# Shaping a nanobody against a PepSY-like protein

The target is a putative beta-lactamase-inhibitor-like, PepSY-like domain-containing protein from Duncaniella dubosii, possibly just one domain of it.

Target sequence: MTGASSYDVLFASGLEIDFDADGNWTDVDAPRGKVLPAGIVPLEIEEQLPDLSTTTGVNEISRDIYGYELELINGQELAFDTTYKFLGFLD

Starting nanobody: DVQLQESGGGSVQAGGSLTLSCTASGLTSSSNPMGWYRQAPGKERELIATINSSHYPYYKDSVQGRFIITRDNTGDNTKSTVTLQMNRLKPEDTAVYYCNTVNRNTFTRTWGQGTRVTVSS

The two are predicted to dock like this:
């Protein structure tokens, strides 16, 4: 199945996690304006954020076989490859 | 297919300036961001500046305030010129400079052939 069914889990806190058909997470969303809990963003990415933006709060992270996309609380979108190298701003 | 060609490299005394240019063709809506990497002898290739399709720049700390990236798209957005103005050059800026673009959907990087910059003390 190439279009893999997905499902999501909504926590009482408002955190939402989306999963692919194999049970691997693909997206983690905090409520609007809120930052993701510690431990979700890979440390190797998190360590780079102070050098990349004046706003380091991450509202959303998504991943796939190509890498990671982060959305910061200020709306900036950042791309990282599978080895955590910064690729630039998407928006 | 995306094609990238750099120009503007050369030798300059420390404190001088150079302008690198990258002509790009075959761009699509997925070609975002574009940027410059450099590779000094014996070192890994490193990202030094990017610019996205909304003209928002990123600079590595070591070049912040000295280098300016700009992007000028033409016509139907299949072509672009990306420029790196390098000011107050230092010997540690000596490297081969590569223009690149990223496919935002696959994160595939396409590279130019590189242009050599040598900064003498």
């Amino acid at each position: 199945m190439t279009g893999a069914s997905s499902y999501d889990v909504l926590f009482a806190s408002g955190l939402e996690i989306d999963f692919d058909a194999d049970g691997n997470w693909t997206d983690v969303d905090a409520p609007r304006g809120k930052v993701l809990p510690a431990g979700i963003v890979p440390l190797e990415i998190e360590e780079q954020l102070p050098d990349l933006s004046t706003t380091t709060g991450v509202n959303e992270i998504s991943r796939d076989i190509y890498g990671y996309e982060l959305e910061l609380i200020n709306g900036q979108e950042l791309a990282f490859d599978t080895t955590y190298k910064f690729l630039g701003f998407l928006d | 297919d995306v094609q990238l060609q750099e120009s503007g490299g050369g030798s300059v005394q420390a404190g001088g300036s150079l302008t690198l240019s990258c002509t790009a063709s075959g761009l699509t809506s997925s070609s975002n961001p574009m940027g410059w990497y450099r590779q000094a002898p014996g070192k890994e290739r490193e990202l030094i500046a990017t610019i996205n399709s909304s003209h928002y720049p990123y600079y590595k700390d070591s070049v912040q305030g000295r280098f300016i990236i700009t992007r000028d798209n033409t016509g139907d957005n299949t072509k672009s010129t990306v420029t790196l103005q390098m000011n107050r050059l230092k010997p540690e800026d000596t490297a081969v400079y590569y223009c690149n673009t990223v496919n935002r959907n696959t994160f595939t990087r396409t590279w130019g052939q590189g242009t050599r910059v040598t900064v003498s003390s």

The site spans target strands at G67–E69, Q76–D81 and L87–F89, nearby loop residues including Y66, F86, L90 and D91, and helical L52. It mixes hydrophobic side chains with acidic ones.

All structures and outcomes here are computed, with no experiment to confirm them. Numbering is sequential along each chain rather than by an antibody scheme. Swaps always name binder residues, and each mutant is built on and compared with the incumbent, the best design so far.

## 1. N32A/F107W

In CDR1, N32 hydrogen-bonds to the backbone of target L90. In CDR3, F107 lies against target Y66, G67, E69, A79, F80 and L87. Does N32A/F107W help or hurt predicted binding?

It hurts badly. A32 only grazes target L90, while W107 reaches L90 but leaves G67 and F80. The lost hydrogen bond, an oversized ring or both could be responsible.

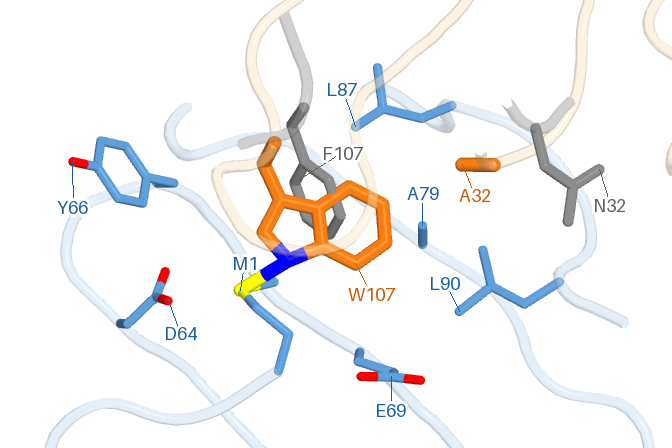
F107W and N32A near target Y66, A79, L87 and L90, with old side chains gray, new ones orange and target residues blue. In every panel, a dashed line is a polar contact in that particular model; the text goes by what most predictions agree on, which may be fewer bonds.

## 2. Y56L/F107L

In CDR2, Y56 hydrogen-bonds to target Q76 and rests on F89, while F107 covers the patch around target Y66. Does Y56L/F107L retain, exceed or fall short of the incumbent's predicted binding?

It falls short. L56 keeps target F89 but has no hydroxyl for Q76, and L107 touches only Y66, G67 and L87. Either loss may contribute.

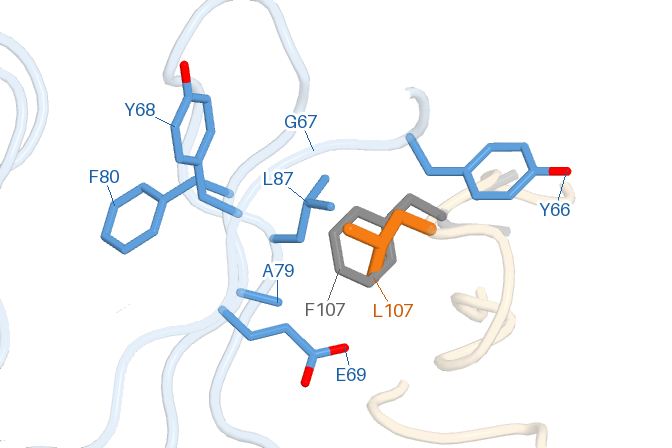
F107L beside target Y66, G67, A79 and L87.

## 3. T106P/F107K

T106 in CDR3 leans on target Y66, next to F107. Would T106P/F107K change how the binder is predicted to bind?

Yes, it is expected to bind more weakly. P106 scarcely meets target Y66. K107 touches Y66 and forms a salt bridge with E69, but gives up the rest of the patch. The ion pair probably cannot repay the lost hydrophobic packing, though proline may also disturb the loop.

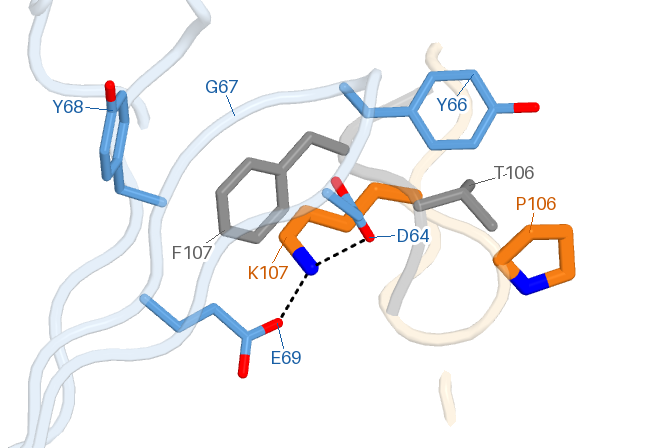
F107K and T106P near target Y66 and E69, with the old binder laid onto the new pose.

## 4. P57L/F107L

P57 in CDR2 just brushes target F89, whereas F107 sits snugly against the strands. Briefly, what does P57L/F107L do to predicted binding?

It impairs it. L57 makes no better contact, and L107 touches target M1, Y66, G67 and L87 while leaving E69, A79 and F80. Thinner packing or a CDR2 loosened by losing proline could explain it.

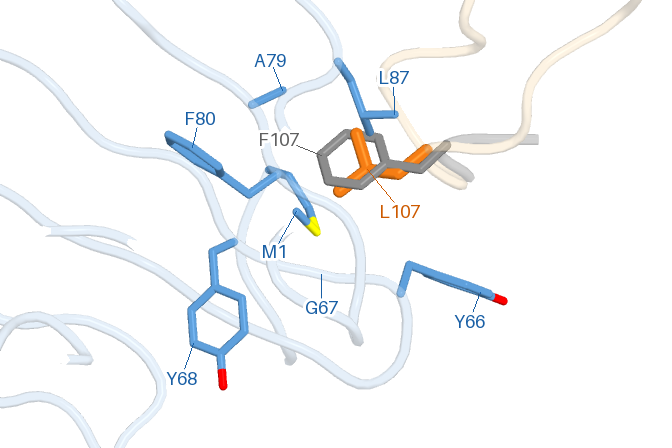
F107L among target M1, Y66, G67 and L87.

## 5. Y58I/R109M

Y58 in CDR2 nestles against target L52, F86 and F89, and R109 in CDR3 forms a salt bridge with target D81. Is the effect of Y58I/R109M on predicted affinity positive, negative or null?

Strongly negative, and the complex can no longer be modelled reliably. Isoleucine may be too short to span the cluster that tyrosine covers, but the arginine disappears at the same time. The starting design remains the incumbent.

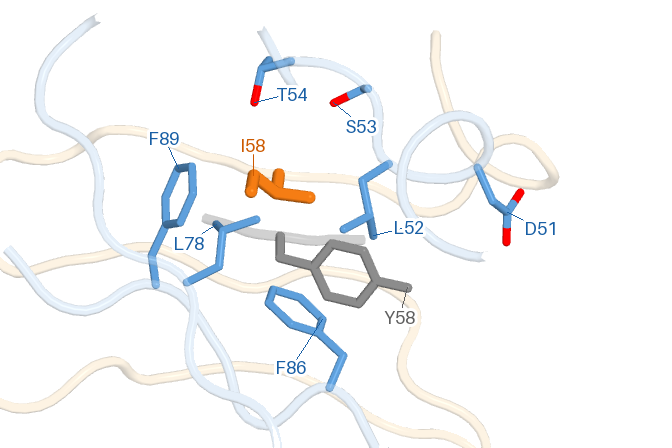
Y58I near target L52, F86 and F89.

## 6. S31K/T108A

Neither S31 in CDR1 nor T108 in CDR3 has a lasting contact with the target. Is S31K/T108A predicted to hurt or help binding?

It helps, and this mutant becomes the incumbent. K31 only skims target D91, and A108 has no stable contact. Elsewhere, binder N52 engages target D91 and the L90 backbone, and binder V102 meets target L87, while binder P33 leaves G88. A positive charge may suit this acidic edge, but the swapped residues' own contacts explain little.

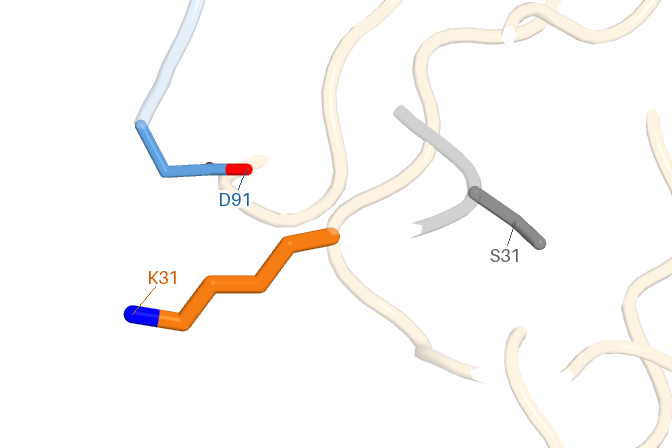
S31K near target D91, with the old binder laid onto the new pose.

## 7. F107L/R109Q

F107 now touches target M1 as well as its original patch. R109 pairs with target D81 and lies against L87. Does F107L/R109Q exceed, retain or fall short of the incumbent's modelled binding?

It exceeds it, and both swaps are carried forward alongside S31K/T108A. L107 settles on target Y66, G67, Y68 and A79, and Q109 keeps L87 without the salt bridge. Binder R104 gains a bridge to target E77, binder N52 moves its hydrogen bond from L90 to D91, and binder D61 no longer crowds the like charge of target D51.

F107L also appears in mutants 2 and 4, so its value may depend on its company. Here the smaller side chains perhaps let the binder reseat.

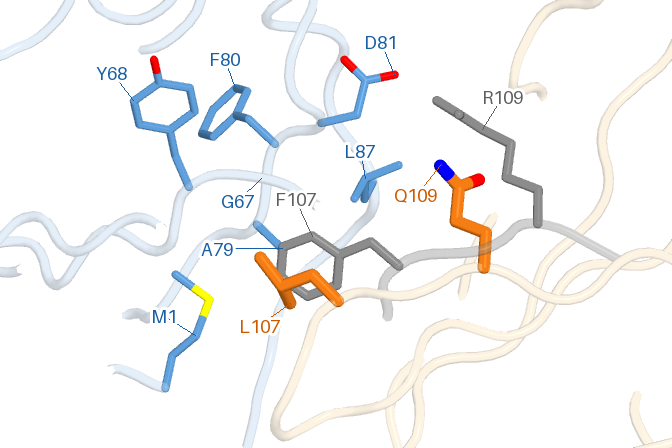
F107L and R109Q near target Y68, A79, D81 and L87.

## 8. Y56I/T106L

In this incumbent, Y56 rests on target F89 and T106 hardly reaches target Y66. Would Y56I/T106L make any difference to predicted binding?

Yes, it weakens it. I56 keeps target F89 and L106 gains Y66, but binder L107 loses its own hold on Y66. The neighboring leucines may be competing for the same ring.

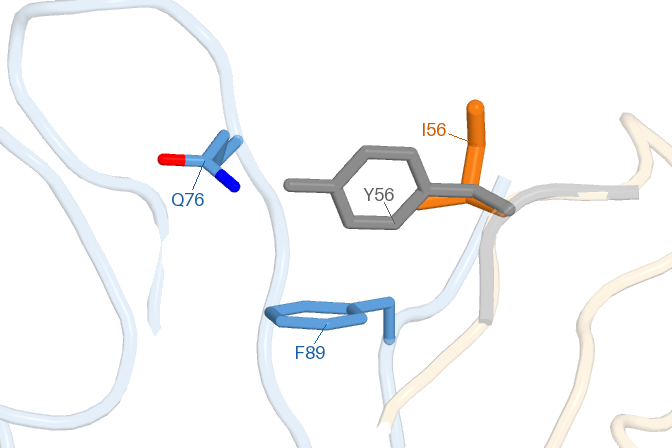
Y56I beside target Q76 and F89.

## 9. P33R/A108F

P33 in CDR1 lies against target L90, and A108 now touches target Y66. In short, how does P33R/A108F affect modelled binding?

It impairs it severely, leaving no dependable pose. Arginine brings a long, charged chain to a hydrophobic contact, and phenylalanine adds much bulk beside target Y66. Either could disrupt the fit.

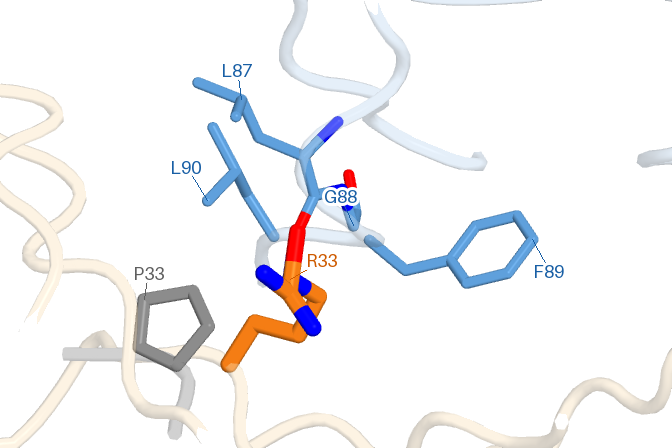
P33R near target L87, G88, F89 and L90.

## 10. S53P/N105P

S53 in CDR2 hydrogen-bonds to target D91 through both backbone and side chain, while N105 in CDR3 has no regular partner. Is S53P/N105P positive, negative or null for predicted affinity?

Negative. Proline has neither a backbone NH nor a hydroxyl, which likely explains why P53 only grazes target D91. Binder N52 also loses its hydrogen bond there. P105 stays clear of the target, but CDR3 contacts shift, with binder R104 leaving target E77 and binder L107 leaving A79.

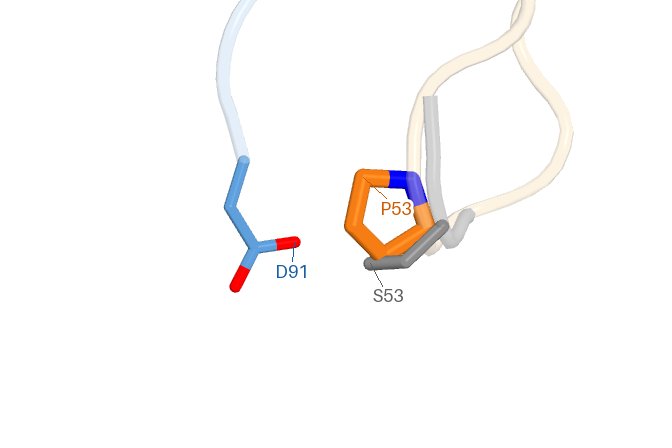
S53P beside target D91.

## 11. P33M/Y58R

P33 sits on target L90, and Y58 on target L52, F86 and F89. Does P33M/Y58R help or hurt computed binding?

It hurts greatly, and no reliable pose emerges. A charged arginine probably suits the hydrophobic cluster poorly, and methionine lacks proline's compact, rigid shape. The effects cannot be separated.

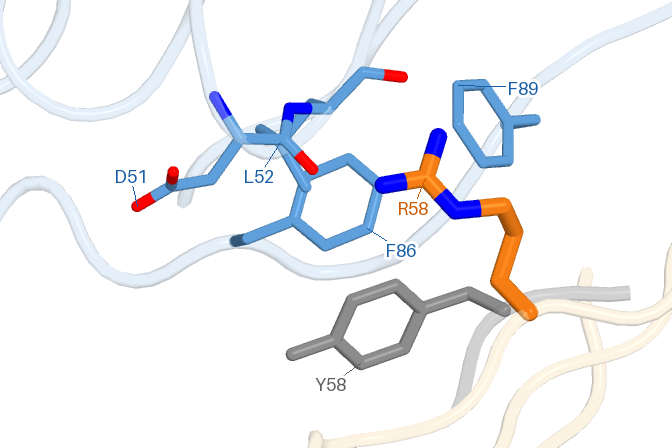
Y58R near target L52, F86 and F89, with the mutant laid onto the earlier design's pose.

## 12. K31N/L107A

K31 skims target D91, and L107 covers target Y66, G67, Y68 and A79. Does K31N/L107A retain, exceed or fall short of the incumbent's predicted binding?

It falls far short. N31 has no lasting contact, and A107 keeps only target Y66. Binder R104 loses a salt bridge to target E69, and binder A108 leaves Y66. Alanine is probably too small to anchor CDR3.

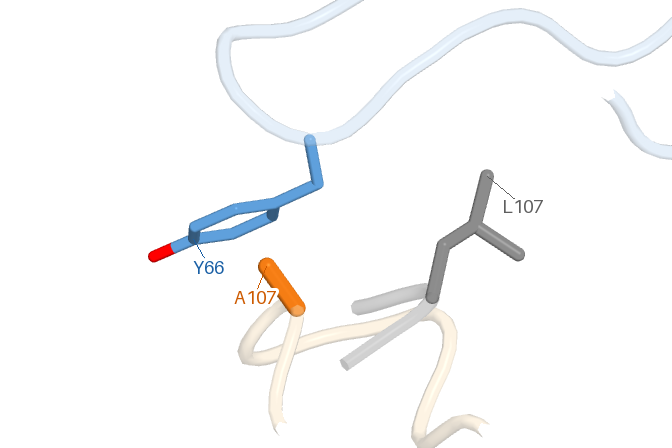
L107A beside target Y66, with the old binder laid onto the new pose.

## 13. T50H/N52M

At the start of CDR2, T50 lightly touches target L87 and G88, while N52 lies against target D91 and hydrogen-bonds to it. Would T50H/N52M alter predicted binding?

Yes, it weakens it sharply, and the binder's placement becomes uncertain. Methionine cannot replace the amide's hydrogen bond, and histidine may be too large so near the target strand.

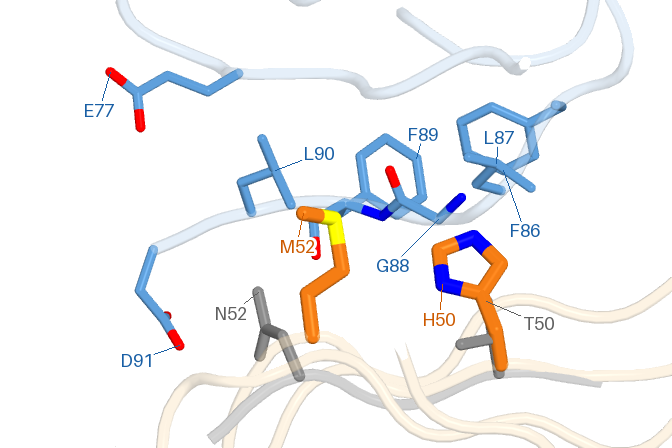
N52M and T50H near target L87, G88 and D91, with the mutant laid onto the earlier design's pose.

## 14. S53Y/Y56I

S53 holds target D91 by backbone and side chain, and Y56 rests on target F89. Briefly, what does S53Y/Y56I mean for predicted binding?

No real effect, so the incumbent stays. Y53 keeps the backbone bond to target D91 and I56 keeps F89, although binder N52 loses its hydrogen bond to D91. Those surviving contacts seem sufficient. The result also casts suspicion on T106L in mutant 8, which shares Y56I.

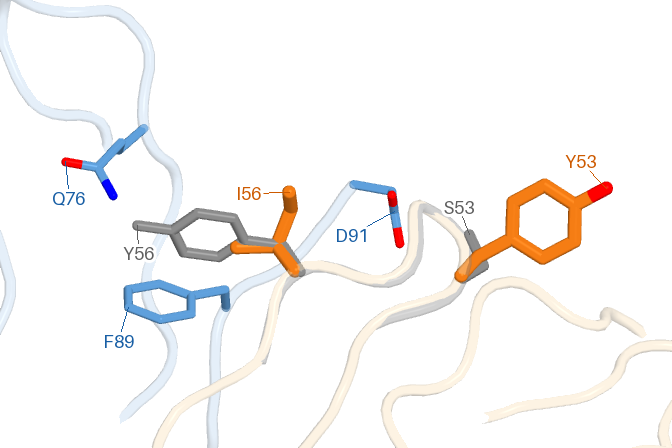
Y56I and S53Y near target Q76, F89 and D91.

## 15. S53T/L107W

S53 bonds to target D91, and L107 occupies the patch from target Y66 to A79. Is the effect of S53T/L107W on modelled affinity positive, negative or null?

Markedly negative. T53 keeps a side-chain bond to target D91 but loses the backbone one. W107 spreads to target M1, L87 and L90 and hydrogen-bonds to the Y68 and F80 backbones, yet binder A108 leaves Y66 and binder D61 again approaches target D51. The large ring may push the binder into a poorer position, though the change at 53 could share the blame.

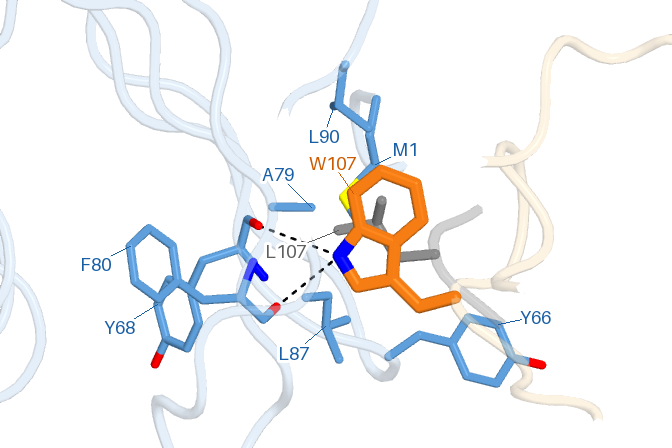
L107W among target Y66, Y68, A79, F80, L87 and L90.

## 16. K31N/A108E

K31 barely reaches target D91, and A108 lies against target Y66. Is K31N/A108E expected to help or hurt binding?

Neither, and the incumbent stays. N31 still grazes target D91, while E108 touches Y66 and adds a hydrogen bond to it. Unless the swaps cancel, lysine at 31 is dispensable, which points toward L107A as the trouble in mutant 12.

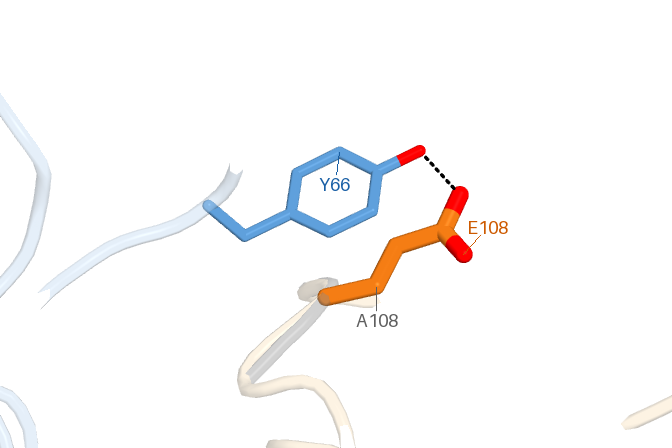
A108E beside target Y66.

## 17. N52M/Y56V

N52 hydrogen-bonds to target D91, and Y56 leans on target F89. Does N52M/Y56V exceed, retain or fall short of the incumbent's computed binding?

It falls well short, with no trustworthy pose. N52M is shared with mutant 13, making it the likelier cause, though valine may also be too short for target F89. Since mutant 14 tolerates losing the N52 hydrogen bond, methionine's length or nonpolar character may matter more than that bond.

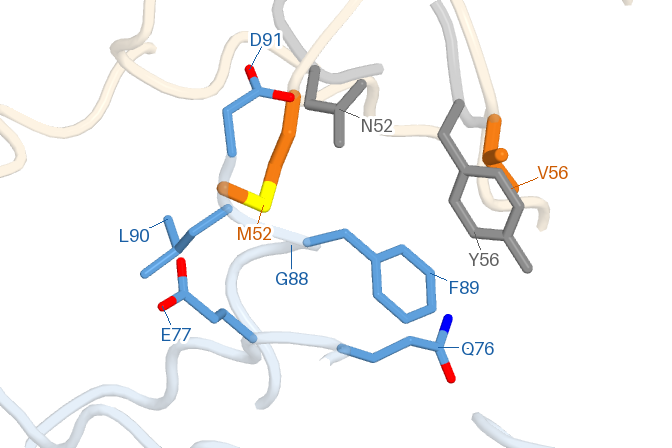
N52M and Y56V near target F89 and D91, with the mutant laid onto the earlier design's pose.

## What does this target want from a binder?

The best design is mutant 7, carrying S31K/F107L/T108A/R109Q. It is predicted to bind far better than the start, with a confidently modelled interface.

Final sequence: DVQLQESGGGSVQAGGSLTLSCTASGLTSSKNPMGWYRQAPGKERELIATINSSHYPYYKDSVQGRFIITRDNTGDNTKSTVTLQMNRLKPEDTAVYYCNTVNRNTLAQTWGQGTRVTVSS

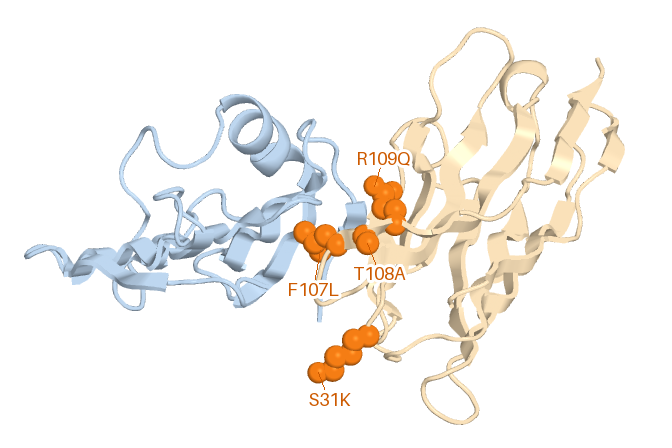
The final complex, with the target pale blue, the binder pale orange and side chains that differ from the start as orange spheres.

The predictions favor hydrophobic contact across the site: aromatic binder Y58 on target L52, F86 and F89, compact binder P33 on L90, and a medium-sized hydrophobe at 107 against Y66–Y68 and A79. Leucine serves there when accompanied by K31, A108 and Q109. Binder L47 and V102 add packing on target F86 and L87.

At the acidic edges, they favor small polar residues, binder N52, S53 and S54, around target D91, with the backbone NH of 53 available. Binder R104 pairs with target E69 and E77, and binder E44 with target K85, while the bridge to target D81 appears optional. In the pairs tested, binder positions 31, 53, 56 and 108 tolerate asparagine, tyrosine, isoleucine and glutamate, respectively.

The predictions discourage tryptophan, lysine or alanine at 107, methionine at 52, proline at 53, added bulk at 50 or 106, and replacing P33 or Y58. Because every swap comes with a partner, these preferences are inferences rather than isolated effects.